# Substitutions in an antibody against an NADP-dependent oxidoreductase domain-containing protein

The target, a Eubacteriales protein or possibly one domain of it: MTYLGENIPKLGFGLMRLPQNNGEIDIEQVKEMVDRFMAAGFTYFDTAFGYNEGKSEIAARQALVERYPRESYQLATKLPAWEANSAAEARAMFQTSLERTGAGYFDFYLLQL

The starting antibody Fv, numbered sequentially along its heavy (H:) and light (L:) chains: VH: QVQLVQSGAEVKKPGSSVKVSCKASGGSIRHHPVSWVRQAPGQGLEWMGWILPIFESTNYAQKFQGRVIITADESSNTAYMELNSLKSEDTAVYYCAKHESILLAPGMFKINRYIDIWGQGTMVTVSS VL: DIVLTQTPLSLPVSLGDQASISCRSSQSFLHSNGNKNLHWYLQKPGQSPKLLIYKVSNRASGVPDRFSGSGSGTDFTLKISRVEAEDLGVYFCSQLDRYGHFTFGAGTKLELK

Co-folded model of the target and the binder:
């Protein structure tokens, strides 16, 4: 049996709620959390275009994408208010998420209603 | 099941462009990446780039960046590859190839990064 | 980009022989969920390539069980337990790099002695 169509453990790292210091994401603490998660053998990371006004995807770049081999983890993004956006707006959001994360590709995407 | 049918062979002069089409039947390409891969005579496979049609999101191999344009038209269920500034070294068979994409839950898609269906190939010959 | 090195480049066989083809990736992984995005394609004479093995060891639909894939880290192997005439052709391994680009090995030609 697989998790999300992958042979991986059934636990994910959500980037919606990240530790902050003086109102800014505490990137050093996020790095420590990512390291503990990976050391425990988990690999699935879940972020979204809109989390923390885009700062969550940037934190994923800094704490995960720049620090771990791309094939050692799976990354998902979510595109908010899909039904309210034009095709051009949806394309722009997806491209923005790729640029913010530096991921090169996403393993999963979710079209949020 | 899904089939990819490509446009016919072309003979081109150096410095010109070619645009190869790839029409899918038996399923929509909307959520499925479509790659373009070429093979020079007697040589191996060379990936050129891909498109994810729903977002018109492209990714090009460094070697082809600036010369290749990959597009998709969802209404005709067709992907296209345009290669500009042709040289004799561009003589090859050009394949389109579809990746598998899986709907895991409402609105959630997993993109598999292996190719499951290949087109028949299009021979492009570049000569004076 | 990843470099995939296939050996041998040519593999002469008699029908009924066992065959083994190697693919080595230039990219090294340090985590337990190492590189699992290695795939094998077969191109028979005069035909398009076709998917043979995906994610190291999974046979594509319709692929006989005489084909098996294995490996981990940087070293991967395709085995054919008993070569049949329909197995002749060029075998390519492929892998996805960190930027979402495919790389193919140079190919191994399985041919009659």
């Amino acid at each position: 049996m697989t998790y999300l169509g992958e042979n991986i453990p059934k636990l994910g790292f959500g980037l919606m709620r990240l530790p902050q210091n003086n109102g800014e994401i505490d990137i050093e603490q996020v790095k420590e959390m990512v390291d503990r998660f990976m050391a425990a053998g988990f690999t699935y990371f879940d972020t979204a275009f809109g989390y923390n006004e885009g700062k969550s995807e940037i934190a994923a770049r800094q704490a995960l994408v720049e620090r771990y081999p791309r094939e050692s983890y799976q990354l998902a993004t979510k595109l908010p208010a899909w039904e309210a956006n034009s095709a051009a707006e949806a394309r722009a959001m997806f491209q923005t998420s790729l640029e913010r994360t530096g991921a090169g590709y996403f393993d999963f995407y979710l079209l949020q209603l | 099941q899904v089939q990819l049918v490509q446009s016919g062979a072309e003979v081109k002069k150096p410095g010109s462009s070619v645009k190869v089409s790839c029409k899918a039947s038996g399923g929509s390409i909307r959520h499925h990446p479509v790659s373009w891969v070429r093979q020079a005579p007697g040589q191996g496979l060379e990936w050129m780039g891909w498109i994810l049609p729903i977002f018109e999101s492209t990714n090009y191999a460094q070697k082809f960046q600036g010369r290749v344009i990959i597009t998709a038209d969802e209404s005709s269920n067709t992907a296209y590859m345009e290669l500009n500034s042709l040289k004799s070294e561009d003589t090859a068979v050009y394949y389109c190839a579809k990746h598998e994409s899986i709907l895991l839950a409402p609105g959630m898609f997993k993109i598999n990064r292996y190719i499951d269906i290949w087109g028949q190939g299009t021979m492009v010959t570049v000569s004076s | 980009d990843i470099v995939l090195t296939q050996t041998p480049l040519s593999l002469p066989v008699s029908l009924g022989d066992q065959a083994s083809i190697s693919c080595r990736s230039s990219q090294s992984f340090l985590h337990s969920n190492g590189n699992k995005n290695l795939h094998w394609y077969l191109q028979k004479p005069g035909q398009s390539p076709k998917l043979l093995i995906y994610k190291v060891s999974n046979r594509a639909s319709g692929v006989p069980d005489r084909f098996s894939g294995s490996g981990s880290g940087t070293d991967f192997t395709l085995k054919i337990s008993r070569v049949e005439a329909e197995d002749l052709g060029v075998y390519f391994c492929s892998q996805l790099d960190r930027y979402g680009h495919f790389t193919f090995g140079a190919g191994t030609k399985l041919e009659l002695k």

Every structure and outcome here is a computed prediction, not a measurement.

## Trial 1: L:N37D

Does L:N37D hurt or help binding?

Prediction: It hurts. In CDR-L1 of the parent (the best design so far), L:N37 grazes the target's E71; target residues carry no prefix. Aspartate makes no steady contact, and its negative charge may be unwelcome near that glutamate. Elsewhere, H:R113 trades a hydrogen bond to the F106 backbone for a salt bridge with D107.

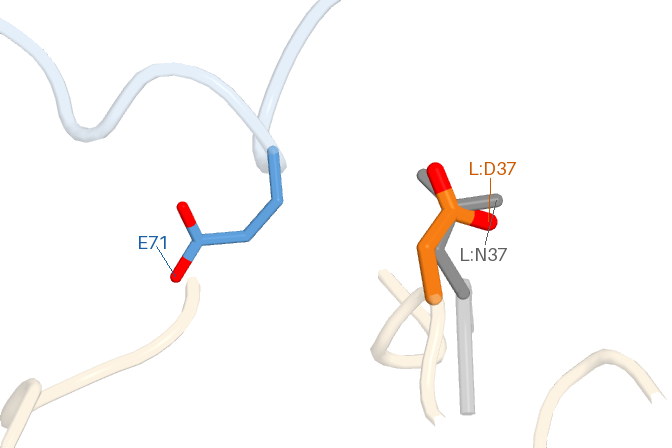
L:N37D near E71, with the old side chain gray, the new one orange and target residues blue. Here and below, any dashes link polar atoms that lie close in one sampled model; the text follows the consensus of the predictions, so the two can differ.

## Trial 2: L:N37Y

Before L:N37Y goes on an order sheet, should we expect it to hurt binding?

Prediction: No, it helps. Where asparagine only brushes E71, tyrosine packs against it and hydrogen-bonds to E6 and Q74. A long, uncharged side chain with a polar tip seems to suit this patch. H:L52 also gains contact with F94. L:N37Y joins the parent.

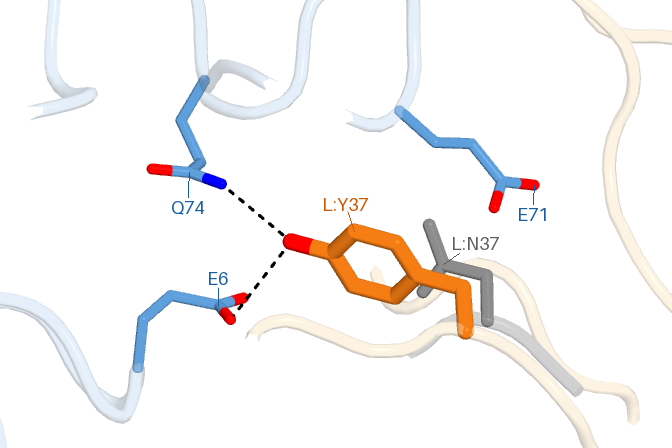
L:N37Y with the target's E6, E71 and Q74.

## Trial 3: H:A105E

What is H:A105E likely to do to binding?

Prediction: Likely nothing. Neither residue at this CDR-H3 position touches the target steadily, which may be why the charge is tolerated. H:I54 and H:F55 leave W82, while H:F55 picks up A90. The parent keeps alanine.

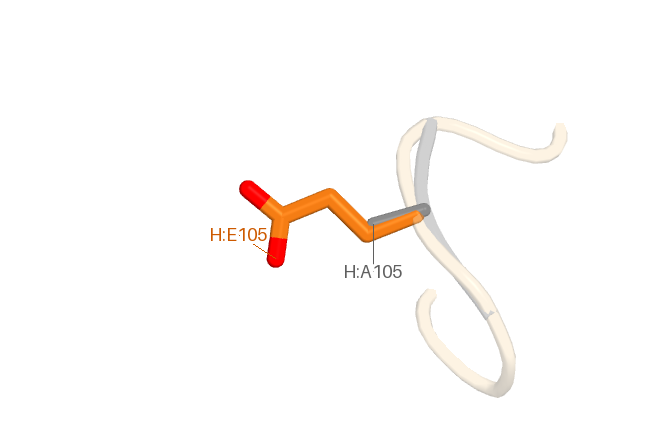
H:A105E, with no target residue close enough to draw.

## Trial 4: H:G107K

Does H:G107K give the target a stronger partner than the parent?

Prediction: No, a far weaker one. In CDR-H3, H:G107 makes a backbone-to-backbone hydrogen bond with the target's strand residue L111. With lysine, the complex cannot be modelled reliably, so the new contacts are unknown. This spot may need glycine's small size or backbone freedom. Glycine stays.

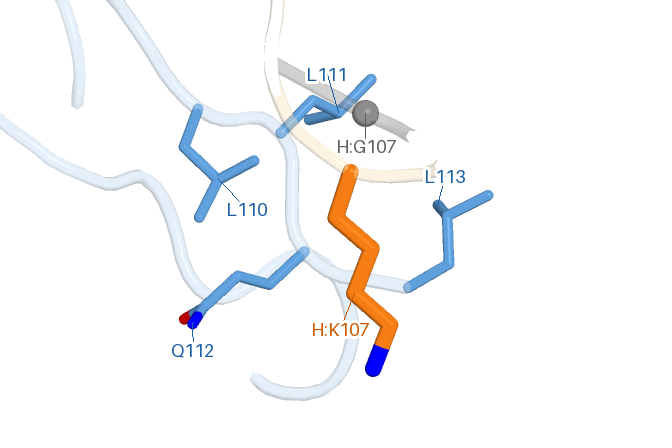
H:G107K with the target's L110, L111, Q112 and L113.

## Trial 5: H:H99Q

How would binding shift if the binder took on H:H99Q?

Prediction: It would probably strengthen. Neither residue at this CDR-H3 position has a steady target contact, and packing is lost between H:M108 and L110 and between L:F29 and P69. The contacts do not explain the gain, though an effect on loop shape is possible. H:H99Q is carried forward.

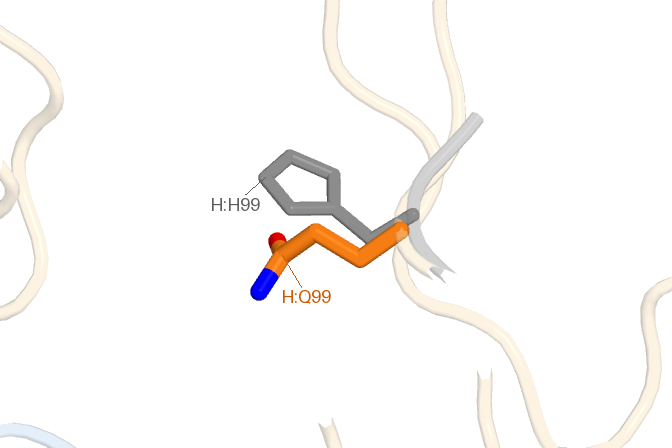
H:H99Q, with no target residue near enough to show.

## Trial 6: H:S101V

Is H:S101V a help or a hindrance to binding?

Prediction: A help. Like serine, valine makes no steady target contact, but H:K110 now packs against L4, and L:H31 against S72. Valine favors an extended backbone and might steady CDR-H3 alongside the target's strand. The parent takes on H:S101V.

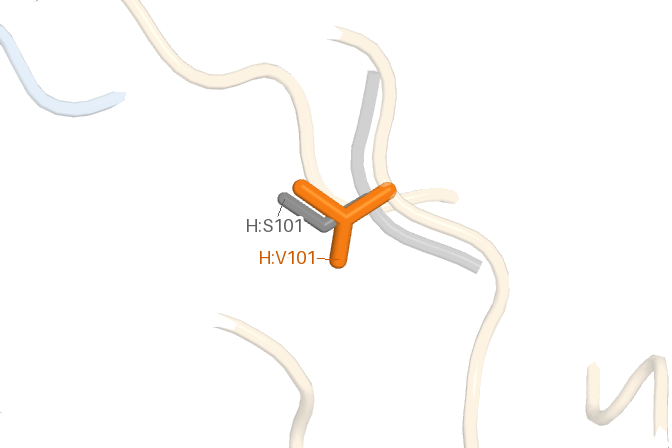
H:S101V, with no target residue within drawing range.

## Trial 7: H:F109Y

Would ordering H:F109Y cost any binding?

Prediction: No, it is essentially neutral. In CDR-H3, H:F109 packs against the target's Y109 and pairs with its backbone. Tyrosine does both, and its hydroxyl finds no target partner. H:M108 regains L110, but the parent keeps phenylalanine.

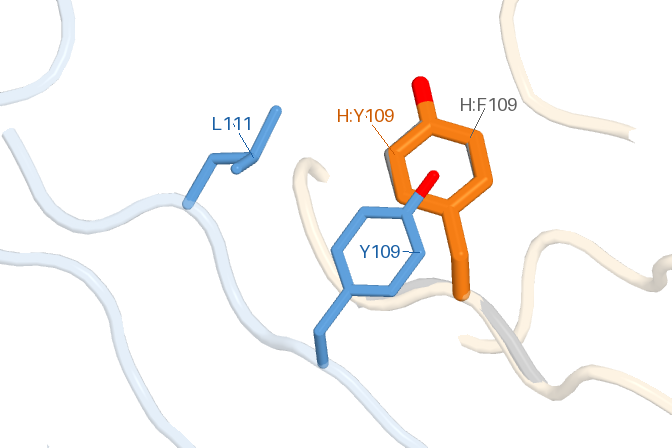
H:F109Y with the target's Y109 and L111.

## Trial 8: L:F102Y

What effect is L:F102Y likely to have on binding?

Prediction: It likely diminishes it. Neither ring at this CDR-L3 position touches the target steadily. Elsewhere, H:F55 gains R91, H:M108 gains L110, and L:R98 hydrogen-bonds to the V65 backbone, so the contacts leave the decline unexplained. The substitution is dropped.

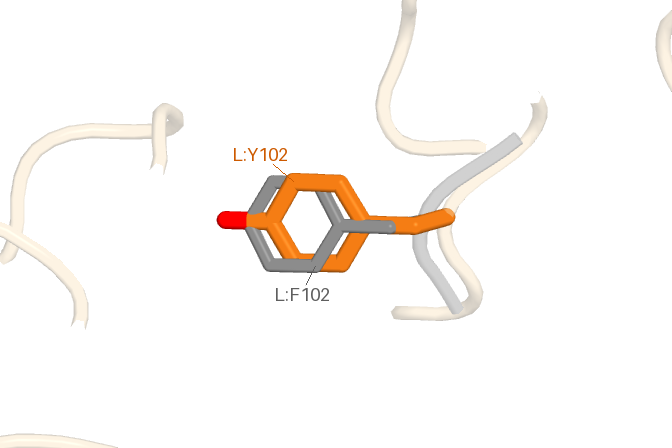
L:F102Y, with no target residue close enough to draw.

## Trial 9: H:F109W

Would the target find a stronger partner in the H:F109W variant?

Prediction: No, a weaker one. Tryptophan keeps both the backbone bond and the packing with Y109, so no lost contact accounts for this. Since tyrosine is tolerated here, the broader double ring may fit less comfortably. Phenylalanine remains.

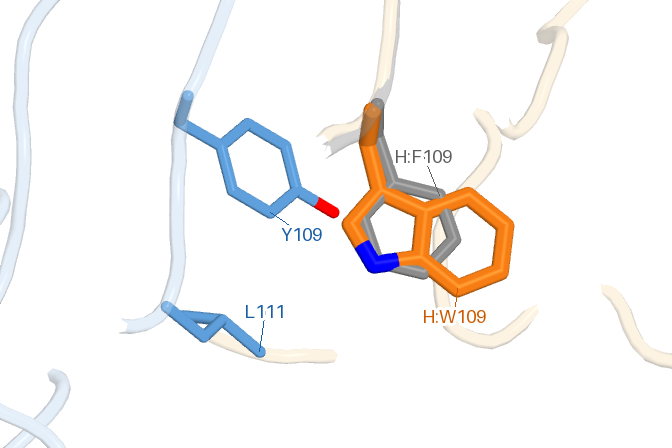
H:F109W beside the target's Y109 and L111.

## Trial 10: H:P106S

Which way would H:P106S move binding?

Prediction: It would probably not move. Proline and serine both merely graze L110 from CDR-H3. H:M108 gains packing on L110, while H:G107 loses its backbone bond to L111, which suggests that this bond alone is not essential. The parent is unchanged.

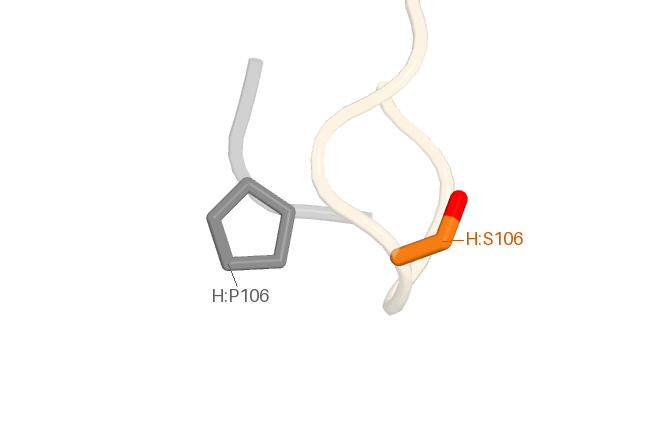
H:P106S, with the old binder laid onto the new pose and no target residue close enough to draw.

## Trial 11: L:G34I

Does L:G34I help binding or hurt it?

Prediction: Neither. In CDR-L1, glycine lightly touches E71 and S72. Isoleucine packs against S72, but L:H31 loses its own contact there, so one may simply replace the other. Glycine is retained.

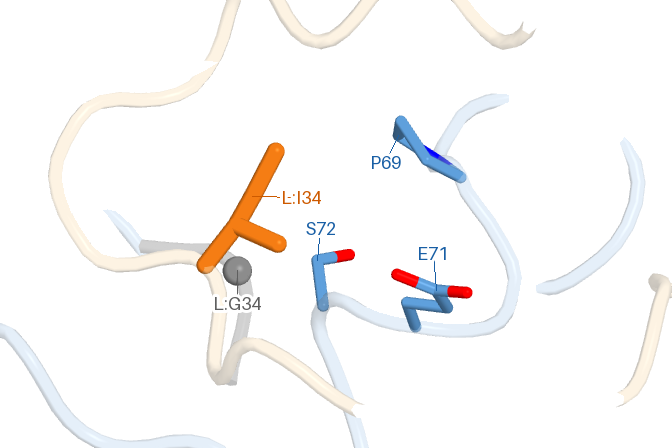
L:G34I with the target's P69, E71 and S72.

## Trial 12: L:N33S

If we order L:N33S, should we expect binding to suffer?

Prediction: No, it stays about level. In CDR-L1, L:N33 hydrogen-bonds to the M38 backbone and packs against M38, G41 and T43. The shorter serine only skims T43 and S72, so those contacts apparently contribute little. The parent keeps asparagine.

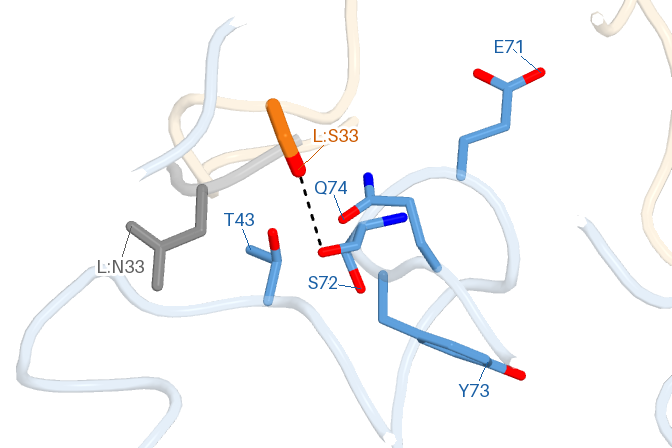
L:N33S with the target's T43, E71, S72, Y73 and Q74, the old binder laid onto the new pose.

## Trial 13: H:L104Y

What is the likely consequence of H:L104Y for binding?

Prediction: Likely a large loss. From CDR-H3, H:L104 packs against the hydrophobic L4 and F108. Tyrosine keeps both and adds Y3, but H:K110 loses G5 and L:Y37 loses its hydrogen bond to E6. The bulkier ring may displace the target's N-terminal loop. Leucine stays.

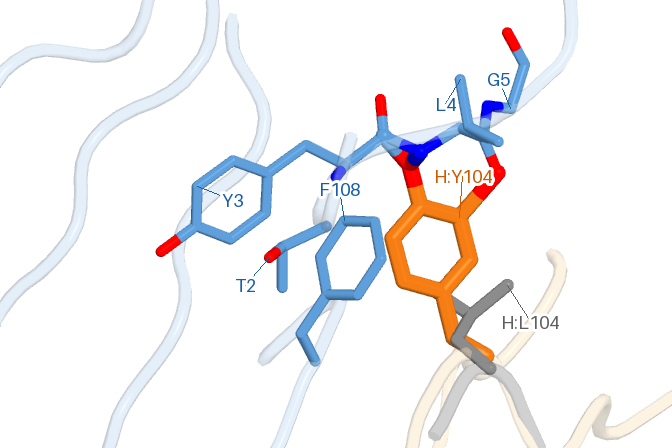
H:L104Y with the target's T2, Y3, L4, G5 and F108.

## Trial 14: H:R113H

Does H:R113H make a stronger partner for the target?

Prediction: No, a much weaker one. Despite the like charge of nearby R70, H:R113 in CDR-H3 forms a salt bridge with D107, hydrogen-bonds to Y105 and the Y73 backbone, and packs against Y105. Histidine keeps only the packing and bonds to the F106 backbone instead. Shorter and mostly uncharged, it probably cannot replace that network. L:Y37 also loses its E6 bond, and H:M108 moves from F108 to L110. Arginine remains.

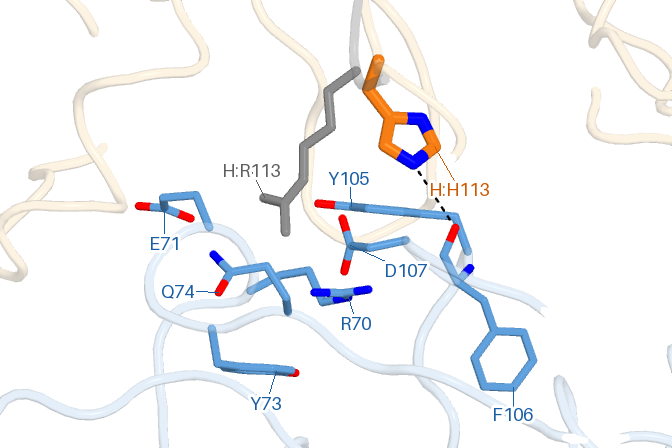
H:R113H with the target's R70, E71, Y73, Q74, Y105, F106 and D107.

## Trial 15: L:R98E

How would binding respond to L:R98E?

Prediction: It would likely weaken sharply. In CDR-L3, L:R98 packs against R70. Glutamate might seem a natural match for that arginine, yet it only packs there too, forming no salt bridge. The contacts do not explain the drop, though repulsion from the neighboring E71 is conceivable. The parent keeps arginine.

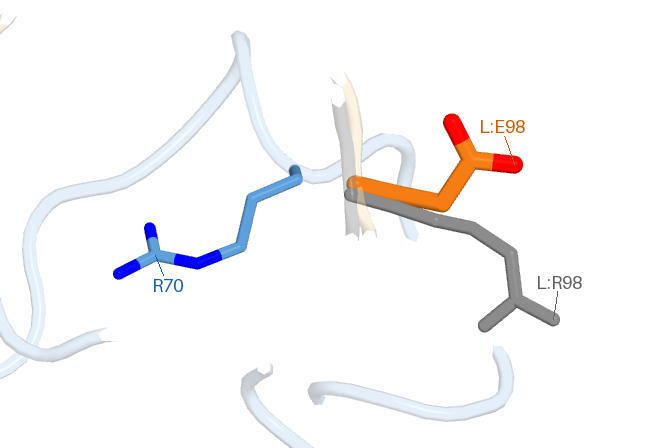
L:R98E with the target's R70.

## What this target wants from a binder

The best design carries L:N37Y, H:H99Q and H:S101V. Its interface is modelled with confidence, and it is predicted to bind far better than the start.

Its sequence: VH: QVQLVQSGAEVKKPGSSVKVSCKASGGSIRHHPVSWVRQAPGQGLEWMGWILPIFESTNYAQKFQGRVIITADESSNTAYMELNSLKSEDTAVYYCAKQEVILLAPGMFKINRYIDIWGQGTMVTVSS VL: DIVLTQTPLSLPVSLGDQASISCRSSQSFLHSNGNKYLHWYLQKPGQSPKLLIYKVSNRASGVPDRFSGSGSGTDFTLKISRVEAEDLGVYFCSQLDRYGHFTFGAGTKLELK

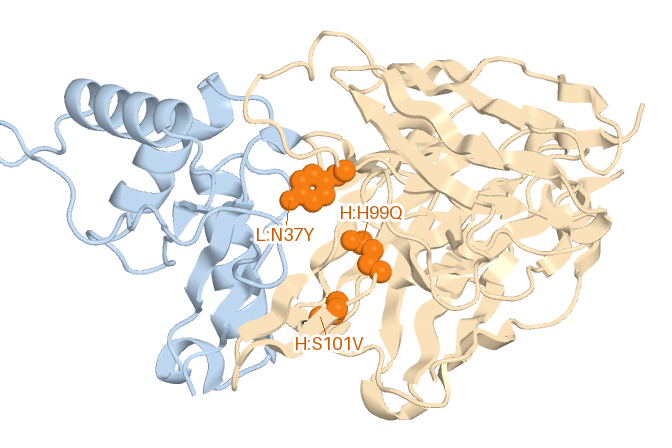
The final complex, with the target pale blue, the binder pale orange and side chains that differ from the start as orange spheres.

The predictions favor a CDR-H3 that pairs backbones with the target from D107 to L111. They prefer glycine at H:107, phenylalanine or tyrosine at H:109, leucine at H:104 against L4 and F108, and arginine at H:113 reaching D107. In the light chain, they favor tyrosine at L:37, linking E6, E71 and Q74, and arginine at L:98. Glutamine at H:99 and valine at H:101 appear to help indirectly.

The modelled interface also includes H:F55 on a hydrophobic patch around F94, and salt bridges from H:E56 to R91 and H:K110 to E6, though no trial substitutes these residues.

The predictions disfavor the bulkier residues tried at H:104 and H:107, tryptophan at H:109, histidine at H:113, tyrosine at L:102, and acidic residues at L:37 and L:98. H:105, H:106, L:33 and L:34 each tolerate the substitution tried. Extra contacts alone are a poor guide to predicted binding.